# Tuning an antibody Fv against a RidA enamine deaminase

The target is RidA from Burkholderiaceae, a YjgF/YER057c/UK114 family enzyme that clears reactive enamine intermediates. The site is mostly helical, mixing hydrophobic patches with charged side chains. However plausible they look, all structures and binding effects here are computed, not measured.

Target: MKIDYLTLPGLAAPVGFSHVTVSGPGRLVHVSGQVSKDATGRLIGAGDLALQTDQVYANLFAALEAAGAGPADVVKVVTYVVDLSAEKAALVRTVRNRFLGSGPYPASTLVGVSSLVTPELLIEIDAMAAID

Starting Fv: VH: DVQLQESGPSLVKPSQTLSLTCSVTGDSITNDFWSWIRKFPGNRLEYMGYVNQLGNALYNPSLKSRISITRDTSKNQYYLDLNSVTTEDTATYYCANGNLEYWGQGTLVTVSA VL: DIVLTQSPATLSVTPGNSVSLSCRASQSVVHLLHWYQQKSHESPRLLIKYISQLESGIPSRFRGRGRGTRFRLSINSVETEDFGMYFCQQGRLLPLTFGGGTKLEIK

Modelled complex:
Amino acid sequence: MKIDYLTLPGLAAPVGFSHVTVSGPGRLVHVSGQVSKDATGRLIGAGDLALQTDQVYANLFAALEAAGAGPADVVKVVTYVVDLSAEKAALVRTVRNRFLGSGPYPASTLVGVSSLVTPELLIEIDAMAAID
Amino acid sequence: DVQLQESGPSLVKPSQTLSLTCSVTGDSITNDFWSWIRKFPGNRLEYMGYVNQLGNALYNPSLKSRISITRDTSKNQYYLDLNSVTTEDTATYYCANGNLEYWGQGTLVTVSA
Amino acid sequence: DIVLTQSPATLSVTPGNSVSLSCRASQSVVHLLHWYQQKSHESPRLLIKYISQLESGIPSRFRGRGRGTRFRLSINSVETEDFGMYFCQQGRLLPLTFGGGTKLEIK
């Protein structure tokens, strides 16, 4: 799948993401928000944002693989972190960099939320990919 | 292109602190996280830890009470301090970027009385 | 820690022949399995990232494959500059870990 990662002189220089990704023609893959549970539904990494981020990314790529998508096919990622701070954002990006590598990066939203569906969950990530 | 170079003493006495500097050129150290790795005699590689884009560190639990990784963004350098060394800390020490794509040349540090 | 087990410990090969090196992880590393070459007196050099992606400047005779916990590095038609140590590395969980290495040597 060809994905264009646009450089836009009218926008602030991005660090670790793209302002715009353009894909197609092809099929769109939509991945529901992933949370830190394993295949049996057990919470992984209670109280540990880094471990939860790792499990969420592992779940995300398991879902992408089932649709025939890999890391290079990801066009957009949306990340929800409970009580986001600069320190939490840096921690999440460190895990993300291990899973996605040094670029090119998908379009990205990273925001704080007051809570997720249960109080033990610290992070949720959904994604879109494009495949042929 | 990113280049990394280790510097520091090649000999450290037991119970002292091993201190190394990594000098980075070709990128700002604020744009990535930065790692230390060591290779023991016998070809065993050990990941020691990193310092992230905000200057916060994470350490291999096996070293947590003895290790400190810090940085100086004005010099574009980051540092390893390993306290209370023994002869078991004799190794070649490498700095590398966060995903271990670019490595320094390595520096052999011998811990000996 | 995730343990990476490489086999064989040593491979002796005549240049021009092909080889395959094994790496097994104690638990899934997803796609975060990478391969390094280290020659005598040099730093590790990244060859293959994310199972099968060749790093820039690496010859196409190198190929990685695998999934989950079982991975292989293949070298098609070994050249004399290929002799040295090969390490697999997992990037999934801290601390990051390396395999014990496979020494590729001239037969």
């Amino acid at each position: 799948m060809k994905i264009d990662y646009l450089t836009l002189p009218g926008l602030a220089a991005p660090v670790g993401f793209s302002h715009v990704t353009v894909s197609g023609p092809g099929r769109l893959v939509h991945v529901s928000g992933q949370v830190s549970k394993d295949a049996t539904g057990r919470l992984i990494g209670a109280g540990d944002l880094a471990l939860q981020t790792d499990q969420v990314y592992a779940n995300l790529f398991a879902a992408l693989e089932a649709a025939g998508a890999g890391p290079a096919d990801v066009v957009k990622v949306v990340t929800y972190v409970v009580d986001l701070s600069a320190e939490k954002a840096a921690l999440v990006r460190t895990v993300r960099n291990r899973f996605l590598g040094s670029g090119p990066y998908p379009a990205s939203t990273l925001v704080g939320v007051s809570s997720l569906v249960t109080p033990e969950l610290l992070i949720e990530i959904d994604a879109m990919a494009a495949i042929d | 292109d990113v280049q990394l170079q280790e510097s520091g003493p090649s000999l450290v006495k037991p119970s002292q602190t091993l201190s190394l500097t990594c000098s980075v050129t070709g990128d700002s150290i604020t744009n990535d996280f930065w790692s230390w790795i060591r290779k023991f005699p016998g070809n065993r590689l050990e990941y020691m830890g990193y310092v992230n884009q905000l200057g916060n560190a994470l350490y291999n639990p096996s070293l947590k009470s003895r290790i400190s990784i810090t940085r100086d963004t004005s010099k574009n350098q980051y540092y390893l301090d390993l306290n209370s060394v023994t002869t078991e800390d004799t190794a070649t020490y490498y700095c590398a970027n966060g995903n271990l794509e670019y490595w320094g040349q390595g520096t052999l540090v011998t811990v000996s009385a | 820690d995730i343990v990476l087990t490489q086999s064989p410990a040593t491979l002796s090969v005549t240049p021009g022949n092909s080889v395959s090196l094994s790496c097994r992880a104690s638990q899934s590393v997803v796609h975060l399995l990478h391969w390094y070459q280290q020659k005598s007196h040099e730093s590790p050099r990244l060859l293959i990232k994310y199972i099968s992606q060749l790093e820039s400047g690496i010859p196409s005779r190198f190929r990685g494959r695998g999934r989950g916990t079982r991975f292989r590095l293949s070298i098609n038609s070994v050249e004399t500059e290929d002799f040295g140590m090969y390490f697999c590395q997992q990037g999934r969980l801290l601390p990051l870990t390396f395999g014990g290495g496979t020494k590729l040597e001239i037969k």

Numbering is sequential along each chain, not by an antibody scheme. Each design modifies the baseline, the best design so far.

## 1. Heavy E101I + light L96M

Heavy E101 hydrogen-bonds to target S102, and light L96 grazes target R98. After these substitutions, the binder is predicted to hold on far more loosely than the baseline does. No reliable pose emerges, so the contacts cannot explain the loss. The starting Fv remains the baseline.

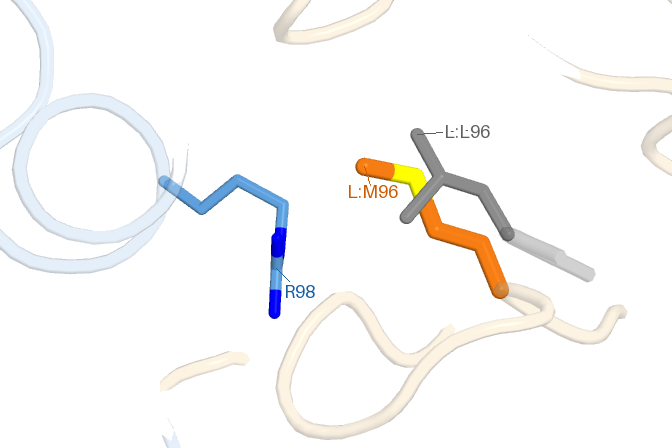
Light L96M by target R98, with the old side chain gray, the new one orange and target residues blue. In every panel, a dashed line is a polar contact in that particular model; the text follows the consensus of the predictions, so the two can differ.

## 2. Heavy L54T + light L93G

Heavy L54 rests on target A86 and A90, and light L93 on target D54. Predicted affinity improves, making this the baseline.

Heavy T54 keeps the A90 contact, while light G93 only brushes the target. Light R92 trades its D54 salt bridge for a hydrogen bond to target Q55 and packing against A58, and heavy E101 loses its hydrogen bond. Glycine may let CDR-L3 settle differently, though neither substitution is isolated.

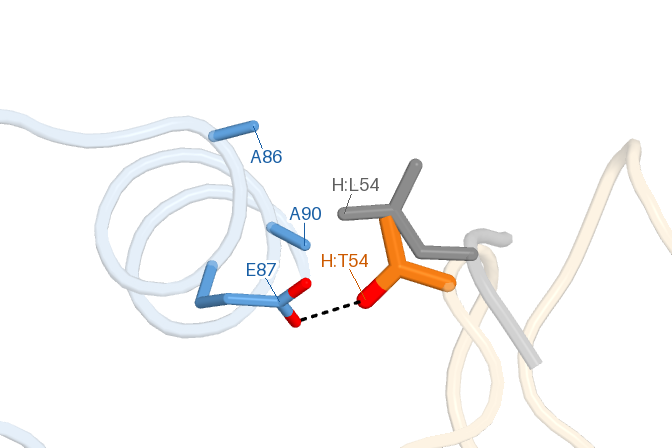
Heavy L54T by target A86, E87 and A90.

## 3. Heavy N56G + light G91T

Heavy N56 skims target E87, and the light G91 backbone hydrogen-bonds to target R98. With both replaced, the modelled target is engaged far worse than by the baseline, which stays.

Heavy G56 makes no lasting contact. Light T91 keeps the backbone bond, but light V30 slips off target F99 and light L32 off R98, even as light Y50 gains F99 and light R92 regains its salt bridge. A branched side chain at light 91 may crowd the neighboring loop.

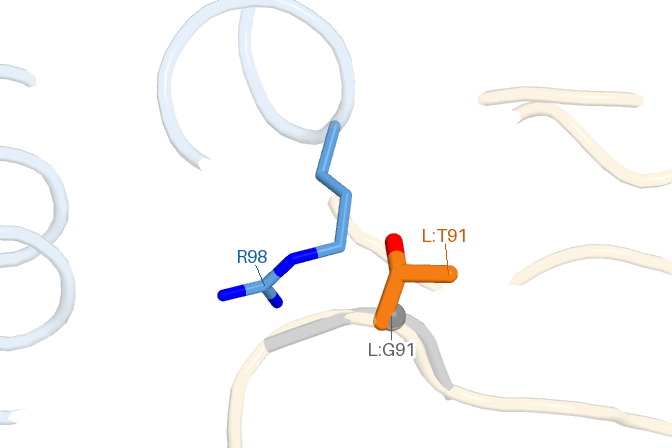
Light G91T by target R98.

## 4. Heavy N52T + light L32F

Heavy N52 lightly touches target A90, L91 and T94, while light L32 lies against target R98 and F99. Predicted engagement by this variant wanes sharply, and the baseline stands. There is no trustworthy pose. Phenylalanine may be too bulky here, but the heavy substitution could equally be responsible.

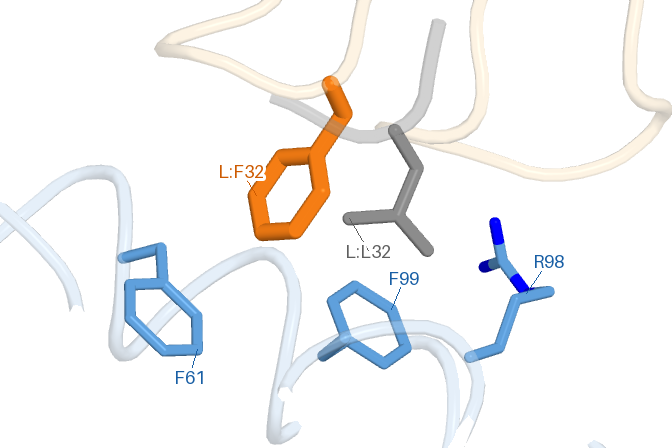
Light L32F by target F61, R98 and F99.

## 5. Light L32F + light L94W

Both leucines contact target R98, and light L32 also meets F99. With aromatics in their place, the binder is expected to hold on far more loosely, so the baseline is kept. Again no pose is dependable. Crowding around R98 is plausible, and L32F is common to both losses, though never tested alone.

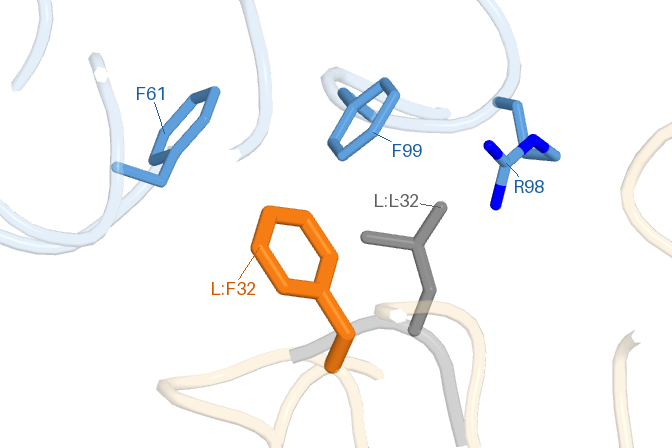
Light L32F by target F61, R98 and F99.

## 6. Heavy E101V + light G91I

Heavy E101 now only grazes target S102, while light G91 bonds to target R98 through its backbone. Predicted affinity is severely compromised, leaving the baseline unchanged, and the complex cannot be placed with confidence. Each position has now featured in two large losses with branched replacements, so both are suspects.

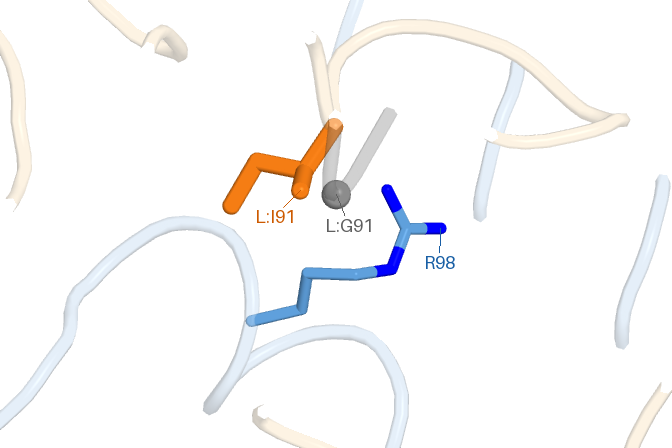
Light G91I by target R98.

## 7. Heavy T30S + heavy N56I

Heavy T30 has no persistent target contact, and heavy N56 just reaches target E87. With these substitutions in place, the target is predicted to be engaged better, and the design becomes the baseline.

Heavy S30 also makes no steady contact, but heavy I56 lies against E87, perhaps covering its aliphatic stem. That is the likelier source of the gain, although an indirect effect of serine remains possible.

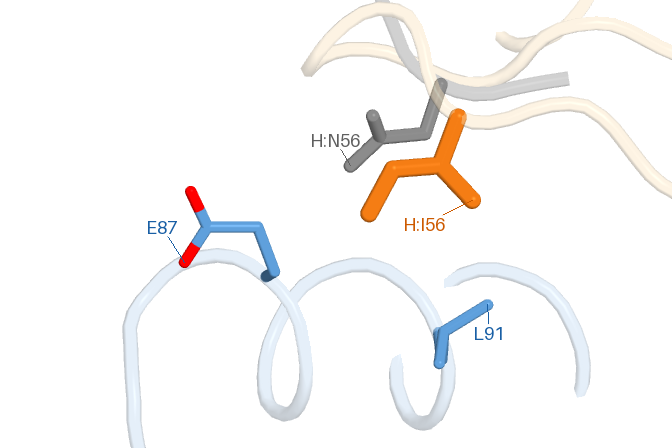
Heavy N56I by target E87 and L91.

## 8. Heavy T54L + light P95V

Heavy T54 by now only skims target A86, E87 and A90, and light P95 makes no steady contact. Computed engagement intensifies, and both substitutions carry forward.

The restored leucine covers A86 and A90, a natural match for small apolar side chains. Light V95 stays off the target, yet its surroundings shift. Light R92 swaps its Q55 bond for the D54 salt bridge and meets target F99, and light L94 leaves R98 for target A50 and L51. Heavy Y47 gains a hydrogen bond to R98 as light G91 loses its own. Removing proline may free CDR-L3, but the credit cannot be divided.

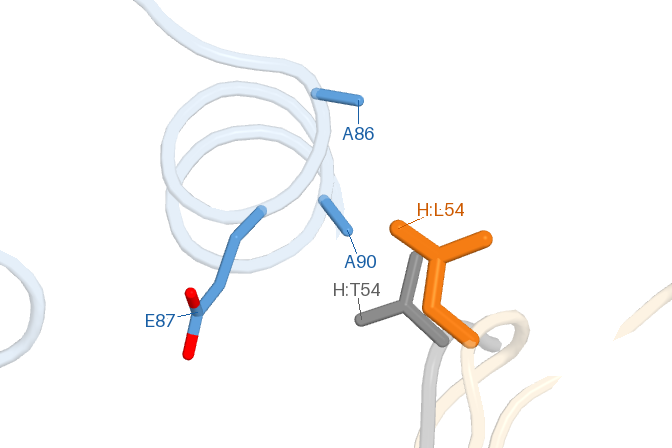
Heavy T54L by target A86, E87 and A90.

## 9. Heavy F33R + heavy L54E

Heavy F33 sits against target T94 and R98, and heavy L54 against target A86 and A90. After these substitutions, the modelled binder holds on more loosely than the baseline, which is retained.

Heavy E54 forms a salt bridge with target R93 but leaves A86, and heavy R33 keeps only T94. Light G91 recovers its R98 bond, while heavy Y47 and N99 lose their hydrogen bonds. An exposed ion pair probably fails to repay the lost packing.

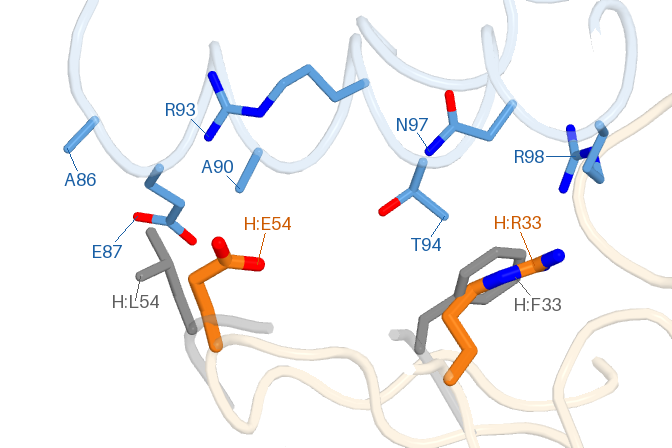
Heavy F33R + heavy L54E by target A86, E87, A90, R93, T94, N97 and R98.

## 10. Light L32R + light L94I

Light L32 contacts target R98 and F99, and light L94 covers target A50 and L51. Predicted affinity falls steeply, so the baseline holds.

Light R32 keeps those partners and adds a salt bridge to target D54, but light I94 moves to target L91 and T94. Light V30 and R92 both leave F99, and R92 also leaves target A58. The shifted pose seems to sacrifice hydrophobic cover for charge pairing.

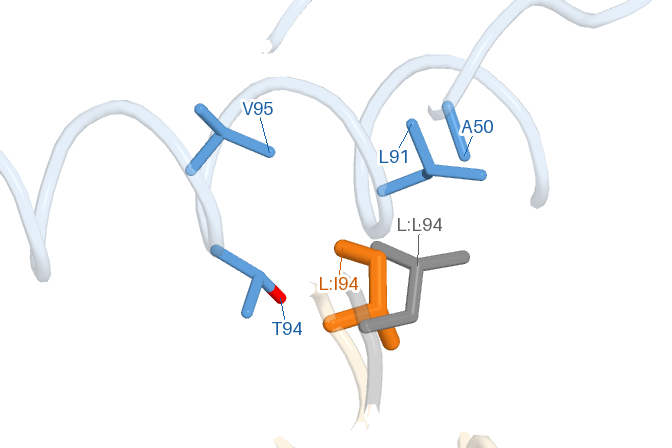
Light L94I by target A50, L91, T94 and V95, with the old binder laid onto the new pose.

## 11. Heavy N99T + light L94N

Heavy N99 hydrogen-bonds to the backbone of target N97, and light L94 rests on target A50 and L51. With both replaced, the target is predicted to be engaged worse, and the baseline stays.

Heavy T99 loses steady contact, perhaps lacking the reach. Light N94 exchanges apolar packing for a hydrogen bond to target D48. Heavy Y47 releases target R98, and light R92 shifts its packing from target A58 to D54. Either substitution could account for the loss.

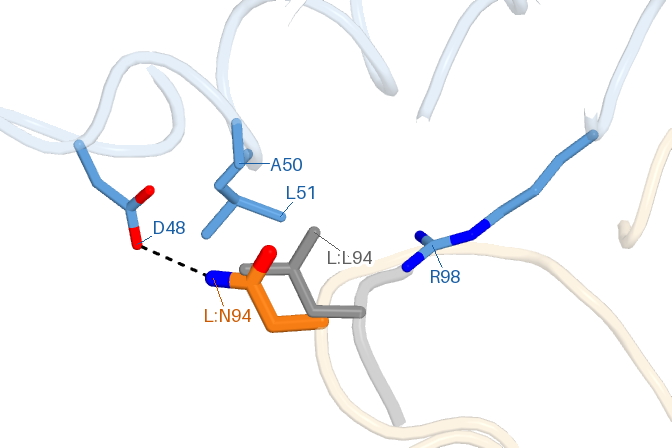
Light L94N by target D48, A50, L51 and R98.

## 12. Heavy L54I + light L96A

Heavy L54 covers target A86 and A90, and light L96 leans on target R98. Predicted engagement persists about unchanged, so the design is not adopted.

Heavy I54 lies against target E87 and A90, light A96 merely grazes R98, and heavy Q53 gains a hydrogen bond to target T94. Both positions may be tolerant, or gains may offset losses.

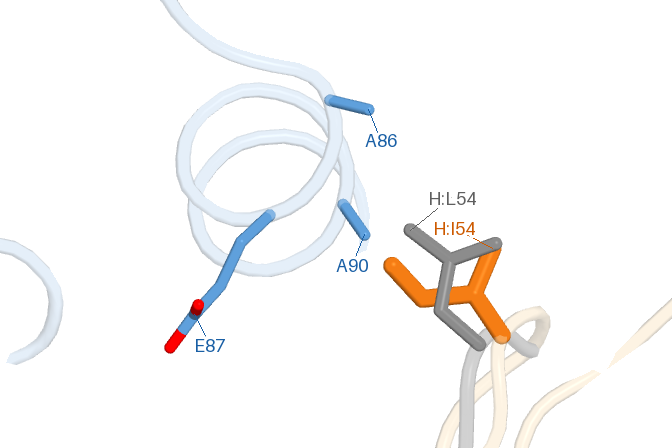
Heavy L54I by target A86, E87 and A90.

## 13. Heavy F33I + heavy N52H

Heavy F33 contacts target T94 and R98, while heavy N52 brushes target A90, L91 and T94. After these substitutions, the binder is predicted to hold on more loosely, and the baseline is kept.

Heavy H52 nestles against A90 and hydrogen-bonds to its backbone and to T94, and light Y50 gains a bond to the target N97 backbone. However, heavy I33 misses R98, as arginine did. The aromatic contact may be worth more than the added bonds.

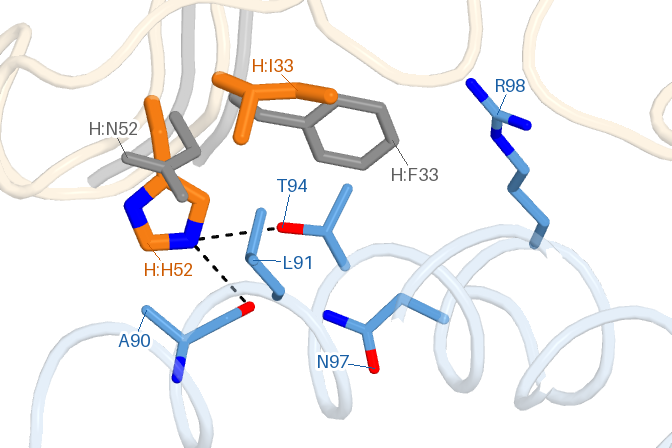
Heavy F33I + heavy N52H by target A90, L91, T94, N97 and R98.

## 14. Heavy N52T + light G93S

Heavy N52 skims target A90, L91 and T94, and the light G93 backbone hydrogen-bonds to target D54. Predicted affinity is badly compromised, and the baseline stands. No credible pose is available to explain why. N52T has accompanied such a loss before, but the loop may also need glycine's flexibility.

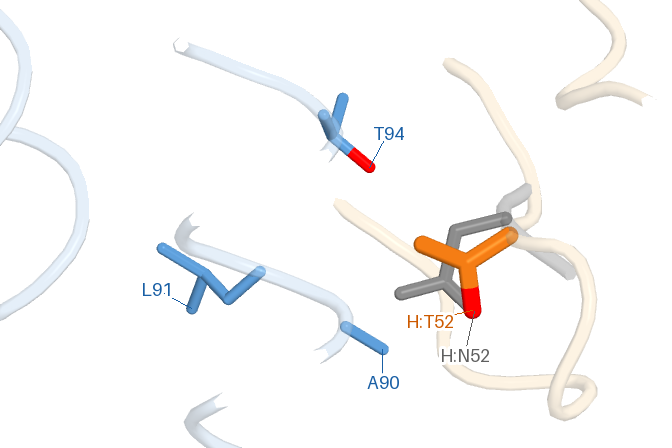
Heavy N52T by target A90, L91 and T94.

## The best design

Design 8 is the best overall, with a confidently modelled interface and far better predicted binding than the start. It carries heavy T30S + heavy N56I + light L93G + light P95V, with heavy 54 back to leucine.

Final Fv: VH: DVQLQESGPSLVKPSQTLSLTCSVTGDSISNDFWSWIRKFPGNRLEYMGYVNQLGIALYNPSLKSRISITRDTSKNQYYLDLNSVTTEDTATYYCANGNLEYWGQGTLVTVSA VL: DIVLTQSPATLSVTPGNSVSLSCRASQSVVHLLHWYQQKSHESPRLLIKYISQLESGIPSRFRGRGRGTRFRLSINSVETEDFGMYFCQQGRGLVLTFGGGTKLEIK

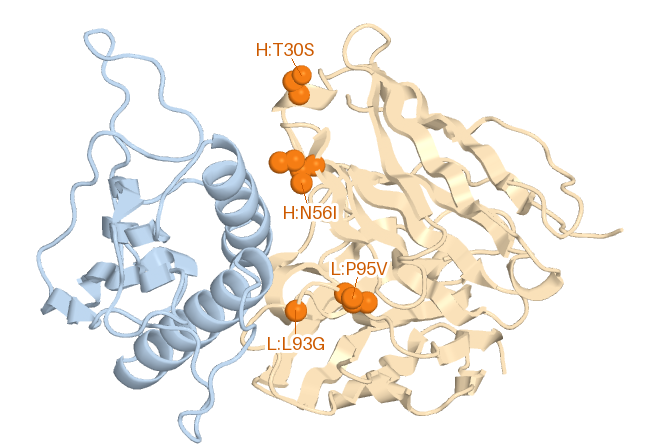
The final complex, with the target pale blue, the binder pale orange and side chains that differ from the start as orange spheres.

## What this target wants

The predictions favor close packing around target R98 and F99, supplied by light V30, H31, L32 and R92 and by an aromatic at heavy 33. Aliphatic side chains suit the flanks: leucine or isoleucine at heavy 54 over target A90, isoleucine at heavy 56 against target E87, and leucine at light 94 on target A50 and L51.

Polar anchors complete the modelled interface. Heavy N99 and light H31 and Y50 bond to the target backbone, heavy Y47 bonds to target R98, and light R92 and R67 pair with target D54 and E65, respectively. In CDR-L3, the favored combination is glycine at 91 and 93 with valine at 95.

The predictions discourage larger side chains at light 32, branched ones at light 91 or heavy 101, and replacing heavy N52, although each was tested only alongside another substitution. Above all, they disfavor gaining a salt bridge or hydrogen bond at the cost of established packing.